The target is a nucleotidyltransferase domain protein from Leptospira.

Target sequence: MFPLSKNQILTQLKDDKAILSHFGVAQIGLFGSFVRDESNENSDIDILVEFLPEQKTFRNYMDLKIYLEDSFHRKIDLVIKDSLKVRIKDQILSEAVYAA

Starting nanobody, numbered sequentially: QVQLQESGGGLVQAGGSLRLSCAASGTIFSFDDMGWYRQAPGKERELVAGIDSDGSTEYADSVKSRFTISRDNAKNTVYLQMNSLKPEDTAVYYCAALRLDRIVAGYWGQGTQVTVSS

A model of the two together, with the target as the first chain:
């Protein structure tokens, strides 16, 4: 089993762009322990998501979460950028790395 | 630490009915959206029904008109009334909830088995 890395996660998110658009994703990125190179084999993956207008829905959020958990075989902490309070948002955005 | 607990699953004959309930433990939370997903053997987990805080509902085409979702906002509880059950409805049913003011917004229950015999 190969260790999961920041670059592998970002590459897969970039490659999955068309699939992610089905969930209404406008932008998607990585933050937390994987970005800080502090992850291990048990680390949750912290994903930052921005949805297109009117696409921030229960189905889109939950279906995206299911897709990502199935893709990486890890718990996904899926965080919606627009829902964050300003101070917490600034902290997360300072370290986030977006999949181009 | 379980935030959502499903109940009401079981074995039922085709044509029968079941009512699922899902209650949030530690009822200090108010959810924006609640709903049900299901996973049949060998299949992906799929949406069954969703309901927002205003009571607007969404259903999978395969359950439309047979299933009814409702919620009790005071209890943070969501219900799924399942009528005219078919063997194809056999699955583990998972409660799901969304709270947009949290860093991690989405929550799953542990699941309850529904088995529909022919």
């Amino acid at each position: 089993m190969f260790p999961l890395s920041k670059n592998q996660i970002l590459t897969q998110l970039k490659d999955d762009k068309a699939i992610l658009s089905h969930f209404g994703v406008a932008q998607i990125g990585l933050f937390g322990s994987f970005v800080r190179d502090e992850s291990n084999e048990n680390s949750d993956i912290d994903i930052l998501v921005e949805f297109l207008p009117e696409q921030k829905t229960f189905r889109n959020y939950m279906d995206l979460k299911i897709y990502l958990e199935d893709s990486f075989h890890r718990k996904i902490d899926l965080v919606i950028k627009d829902s964050l309070k300003v101070r917490i948002k600034d902290q997360i955005l300072s370290e986030a790395v977006y999949a181009a | 630490q379980v935030q959502l607990q499903e109940s009401g699953g079981g074995l039922v004959q085709a044509g029968g009915s079941l009512r699922l309930s899902c209650a949030a433990s530690g009822t200090i939370f108010s959810f924006d959206d609640m709903g049900w997903y299901r996973q049949a053997p060998g299949k992906e987990r799929e949406l069954v029904a969703g309901i927002d805080s205003d009571g607007s509902t969404e259903y999978a085409d395969s359950v439309k008109s047979r299933f009814t979702i409702s919620r009790d906002n005071a209890k943070n509880t969501v219900y799924l009334q399942m009528n005219s059950l078919k063997p194809e409805d056999t699955a583990v049913y998972y409660c799901a909830a969304l709270r947009l003011d949290r860093i991690v917004a989405g929550y799953w229950g542990q699941g309850t088995q529904v088995t529909v015999s022919s």

All structures and binding effects described here are predicted by computation, and none is measured experimentally.

## Trial 1: G50E and L100V

The starting design is the first reference. Its G50 (CDR2) grazes target F58, and the backbone of L100 (CDR3) hydrogen-bonds to target S83. Predicted binding strength for the G50E/L100V variant is far lower. No reliable pose emerges, so contacts cannot explain the loss.

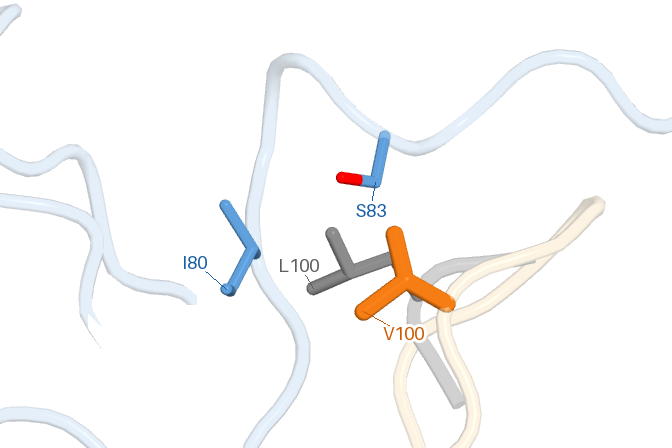
L100V with target I80 and S83, showing the old side chain in gray, the new in orange and target residues in blue. Only one of the repeated predictions is pictured each time, with dashes for its possible hydrogen bonds; the discussion ignores those that don't recur across predictions.

## Trial 2: L100R and V104T

In CDR3, L100 has its backbone bond to target S83, and V104 rests against target D77. With L100R and V104T, the binder is a stronger predicted hit and becomes the reference. R100 hydrogen-bonds to the backbone of target K56 and contacts target I80, T104 only brushes D77, and binder I103 gains target I92. The loop may fit better overall, but neither mutation can be credited alone.

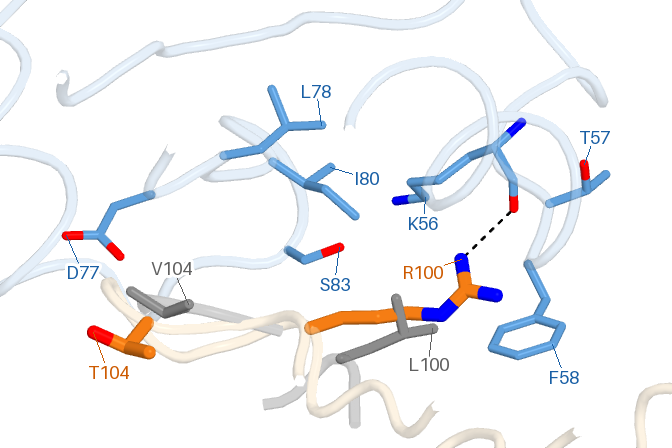
L100R and V104T with target K56, D77, I80 and S83.

## Trial 3: A97L

A97 in CDR3 has no consistent target contact. The A97L variant is a weaker predicted binder than the reference. The leucine only skims target M62. Binder T104 gains contacts, but R100, I103 and A105 lose their packing on target I80, I92 and Y61, respectively. The added bulk probably rearranges the loop.

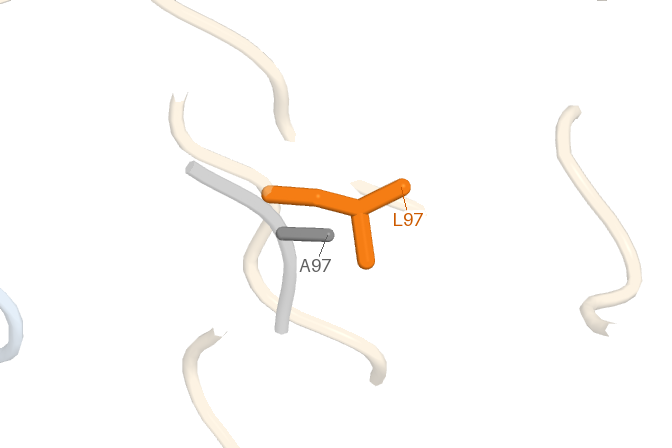
A97L, with no target residue close enough to draw.

## Trial 4: G106S

The backbone of G106 in CDR3 hydrogen-bonds to target Y61. Carrying G106S, the binder is expected to attach more firmly, and the mutation is kept. S106 lies against the helical target residues M62 and K65. Binder T104 now meets target Y61 and V79 and hydrogen-bonds to the I80 backbone. These gains apparently outweigh the loss of the same packing as in trial 3.

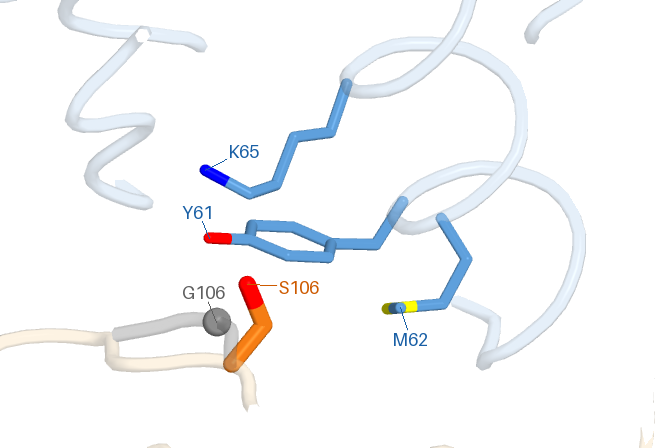
G106S with target Y61, M62 and K65.

## Trial 5: D101Y and R102P

In CDR3, D101 lightly touches target S83 and K85, and R102 leans on K85. Once D101Y and R102P are introduced, predicted binding tightens, and both carry forward. Y101 packs against target L84 and K85, while P102 contacts K85 and forms a backbone-to-backbone hydrogen bond with it. Binder I103 gains target V79 and L84, although binder E58 loses its salt bridge to target R59. The aromatic ring may supply nonpolar surface while proline stiffens the loop.

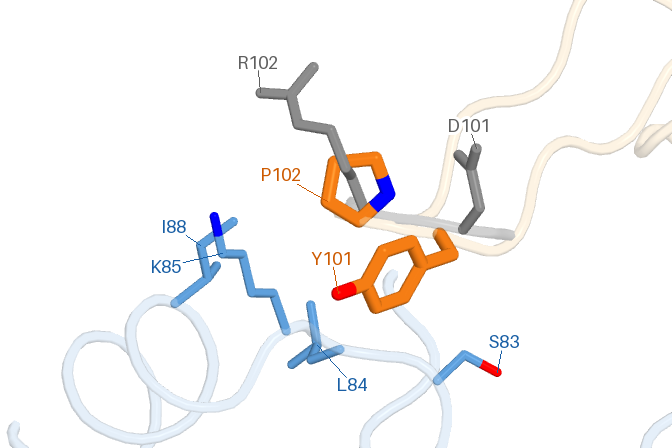
D101Y and R102P with target S83, L84, K85 and I88.

## Trial 6: R100S and Y101R

Binder R100 bonds to the target K56 backbone, and Y101 covers target L84 and K85. Computed binding strength for the R100S/Y101R variant is lower than for the reference. S100 makes only glancing contacts, R101 shifts to target S83 and bonds to its backbone, and binder I103 loses target I88. Reduced nonpolar packing is a plausible cause.

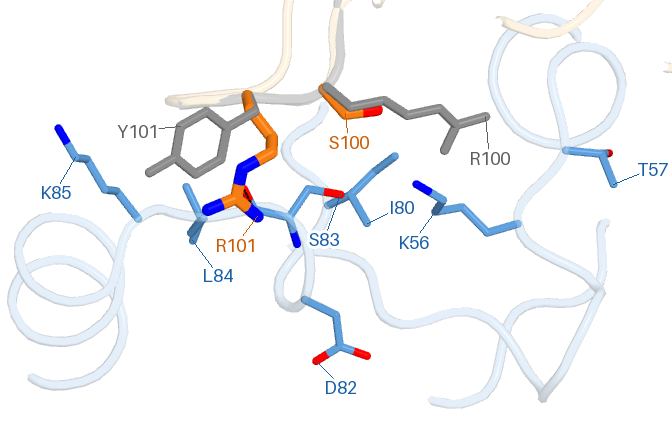
R100S and Y101R with target K56, I80, S83, L84 and K85.

## Trial 7: Y101V

Here binder Y101, which contacts target L84 and K85, changes alone. With Y101V, the binder is a weaker predicted hit than the reference. Valine meets target S83 instead, and binder I103 again loses target I88. Although hydrophobic, the short, branched side chain seems unable to replace the ring.

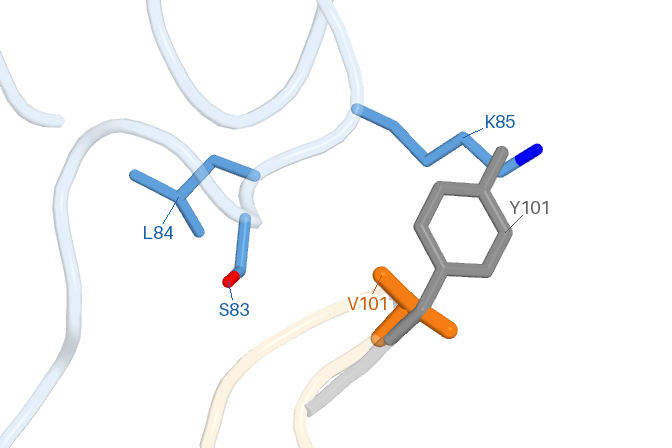
Y101V with target S83, L84 and K85.

## Trial 8: D33G and S106L

D33 (CDR1) sits against target F58, and S106 (CDR3) against target M62 and K65. The D33G/S106L variant is modelled as a far weaker binder than the reference. G33 hardly reaches F58, L106 adds target Y61, and the pose shifts. In the framework, Y37 loses its hydrogen bond to target D63, and R45 and W108 leave target I66. Either lost packing at 33 or crowding at 106 could be responsible.

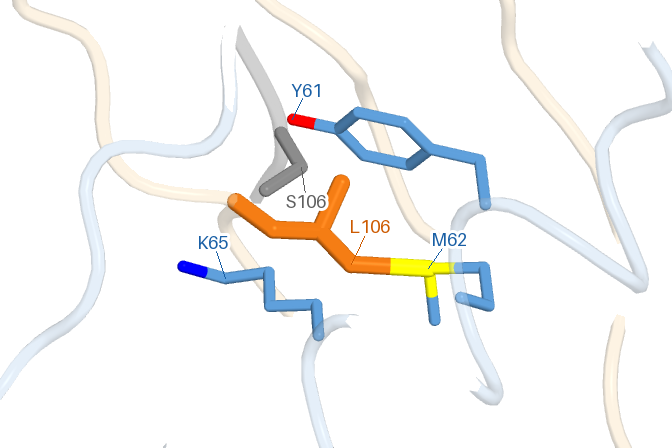
S106L with target Y61, M62 and K65.

## Trial 9: R100L and Y101G

These mutations replace the arginine bonded to target K56 and the tyrosine lying on target L84 and K85. Carrying R100L and Y101G, the binder is expected to attach far less firmly. Both new residues make only marginal contact. Binder P102 loses its backbone bond to K85, and I103 and R45 lose target V79 and I66, respectively, although the E58 salt bridge returns. A flexible glycine in place of the ring may loosen the loop.

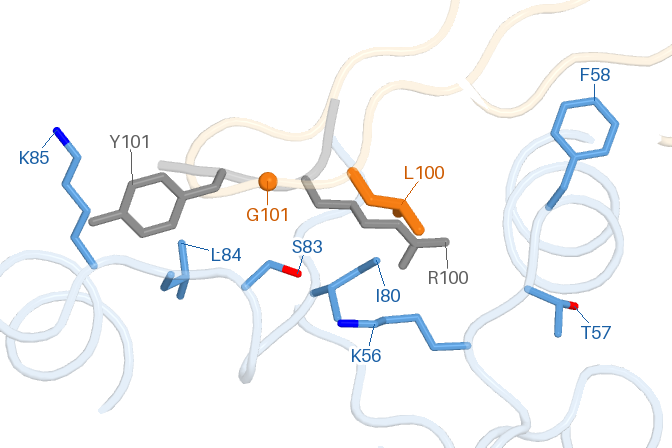
R100L and Y101G with target K56, I80, S83, L84 and K85.

## Trial 10: I103V

Binder I103 nestles among target V79, L84 and I88. Once I103V is introduced, predicted binding is neither appreciably tighter nor weaker, and the reference stays. Valine keeps the same partners, though binder R45 loses target I66. This hydrophobic patch appears to tolerate a slightly smaller aliphatic side chain.

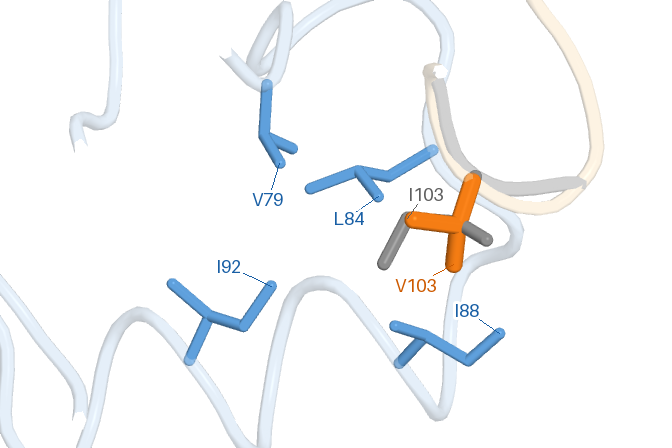
I103V with target V79, L84, I88 and I92.

## Trial 11: Y101F

Y101F removes the hydroxyl from the binder ring that contacts target L84 and K85. Predicted binding strength is about level with the reference, which is retained. Phenylalanine preserves both contacts, suggesting that the ring matters more than the hydroxyl.

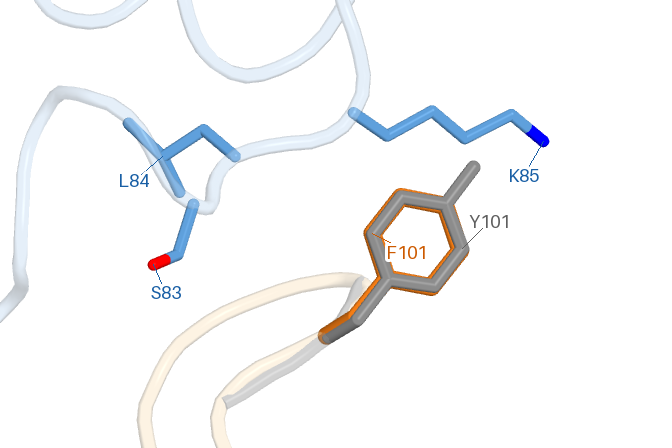
Y101F with target S83, L84 and K85.

## Trial 12: Y101H and T104D

Binder Y101 rests on target L84 and K85, while T104 touches target Y61, V79 and I80 and bonds to the I80 backbone. With Y101H and T104D, the binder is a far weaker predicted hit. D104 keeps the bond but loses V79, and H101 has no stable contact. The P102 backbone bond disappears, as does I103 packing on target L84 and I88. The more polar pair probably suits this nonpolar surface poorly, though their effects cannot be separated.

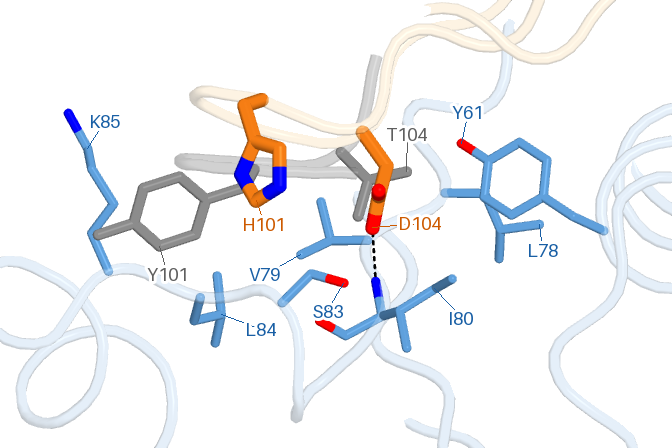
Y101H and T104D with target Y61, V79, I80, L84 and K85.

## Trial 13: I28T and D54G

Neither I28 (CDR1) nor D54 (CDR2) consistently touches the target. The I28T/D54G variant is essentially no different from the reference in computed binding and is not adopted. The new residues also lack lasting contacts, which likely explains the tolerance.

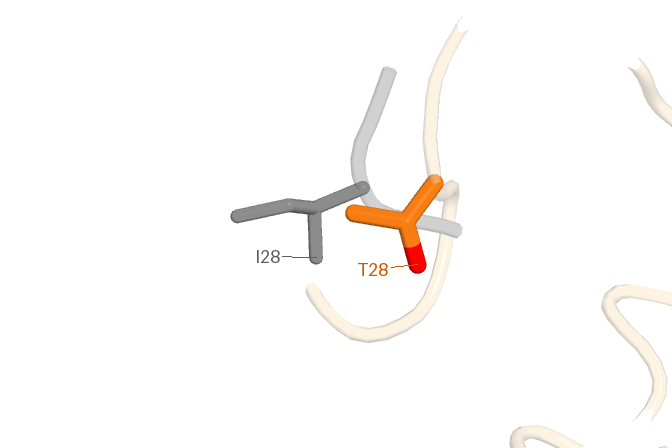
I28T, with no target residue near enough to show.

## Trial 14: L98F and Y101W

In CDR3, L98 contacts target F58 and Y61, and Y101 contacts target L84 and K85. Carrying L98F and Y101W, the binder is predicted to attach much less firmly. F98 adds target I80, W101 keeps only K85, and framework L47 loses F58. Binder E58 regains its salt bridge, and S106 hydrogen-bonds to target Y61 and K65. The contacts do not readily explain so large a drop, although the larger rings may fit poorly.

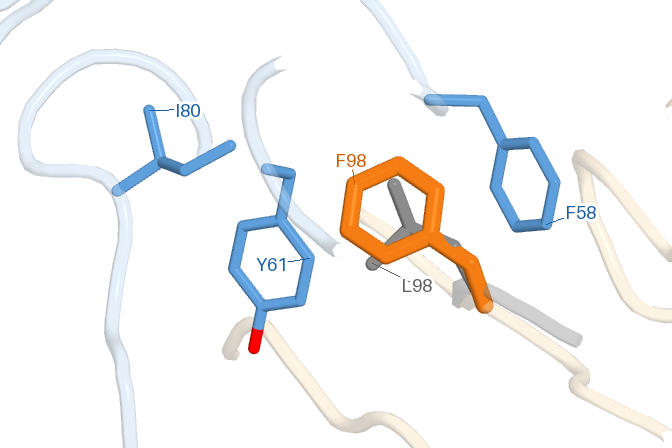
L98F with target F58, Y61 and I80.

## Trial 15: G35D and P102L

G35 (CDR1) grazes target F58, and P102 (CDR3) holds target K85 through packing and a backbone bond. Once G35D and P102L are introduced, predicted binding becomes far weaker. The variant cannot be placed reliably on the target. A charge beside F58 and the loss of proline's rigidity are both possible causes.

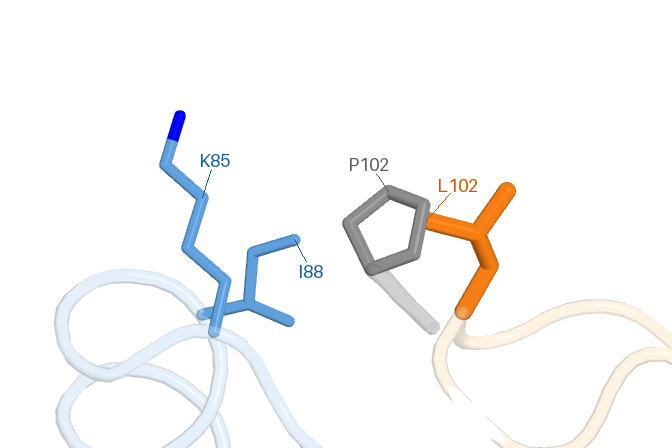
P102L laid onto the earlier design's pose, with target K85 and I88.

## Trial 16: R100L

Binder R100, bonded to the target K56 backbone, now changes alone. Modelled binding strength for the R100L variant is about level with the reference, so arginine stays. Leucine only brushes target I80 and S83, while binder A96 gains target F58. The K56 bond thus seems dispensable, which points to Y101G as the main liability in trial 9.

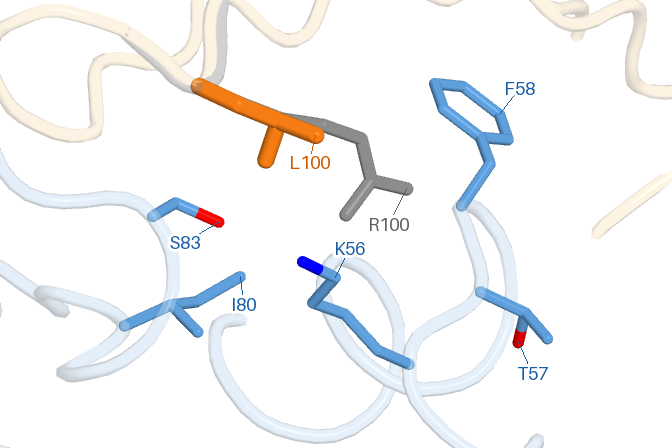
R100L with target K56, I80 and S83.

## Trial 17: L98G

L98G removes the binder side chain that lies against target F58 and Y61. With this mutation, the binder is a far weaker predicted hit than the reference. No dependable pose is found. Leucine probably anchors CDR3 on these aromatic residues, and glycine may also make the loop too flexible.

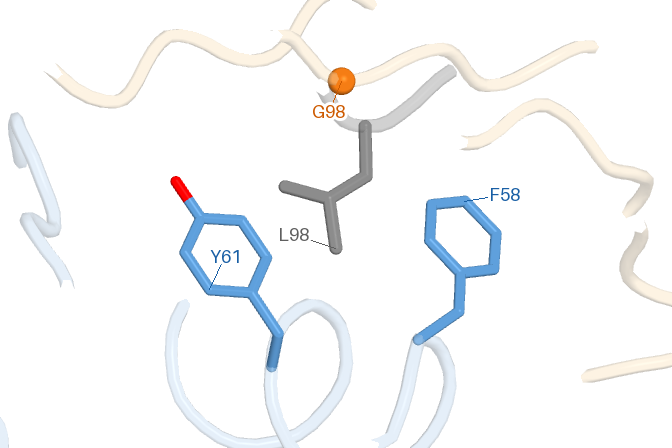
L98G with target F58 and Y61.

## Final design and target preferences

The best design is the reference from trial 5, carrying L100R, D101Y, R102P, V104T and G106S. It is predicted to bind far more strongly than the starting design, with a confidently modelled interface.

Final sequence: QVQLQESGGGLVQAGGSLRLSCAASGTIFSFDDMGWYRQAPGKERELVAGIDSDGSTEYADSVKSRFTISRDNAKNTVYLQMNSLKPEDTAVYYCAALRRYPITASYWGQGTQVTVSS

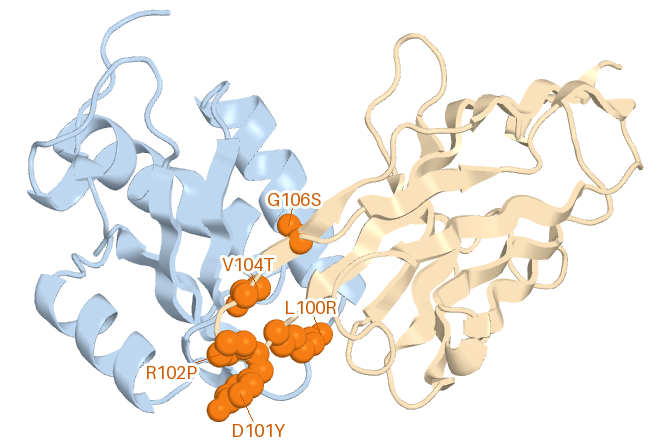
The final complex, with the target in pale blue, the binder in pale orange and side chains that differ from the start as orange spheres.

The predictions favor a binder that covers two adjoining, largely nonpolar target surfaces. The helical face bearing F58, Y61, M62 and I66 is met by binder D33, L98 and S106 together with framework Y37, R45, L47 and W108, and Y37 also hydrogen-bonds to target D63. Here the favored choices are leucine at 98 and small side chains nearby, namely alanine at 97 and serine at 106.

The second surface, target V79, I80, L84, K85 and I88, is held by CDR3. The predictions favor tyrosine or phenylalanine at 101 and isoleucine or valine at 103. They also support keeping P102 and T104, which combine packing with hydrogen bonds to the target backbone, although neither is tested alone. Position 100 accepts arginine or leucine, and the changes at 28 and 54 matter little.

The predictions argue against glycine at binder position 98, leucine at 97 and small residues at 101. With less certainty, because the evidence comes from paired mutations, they also disfavor acidic residues at 35, 50 and 104, glycine at 33, and added bulk at 98, 101 and 106.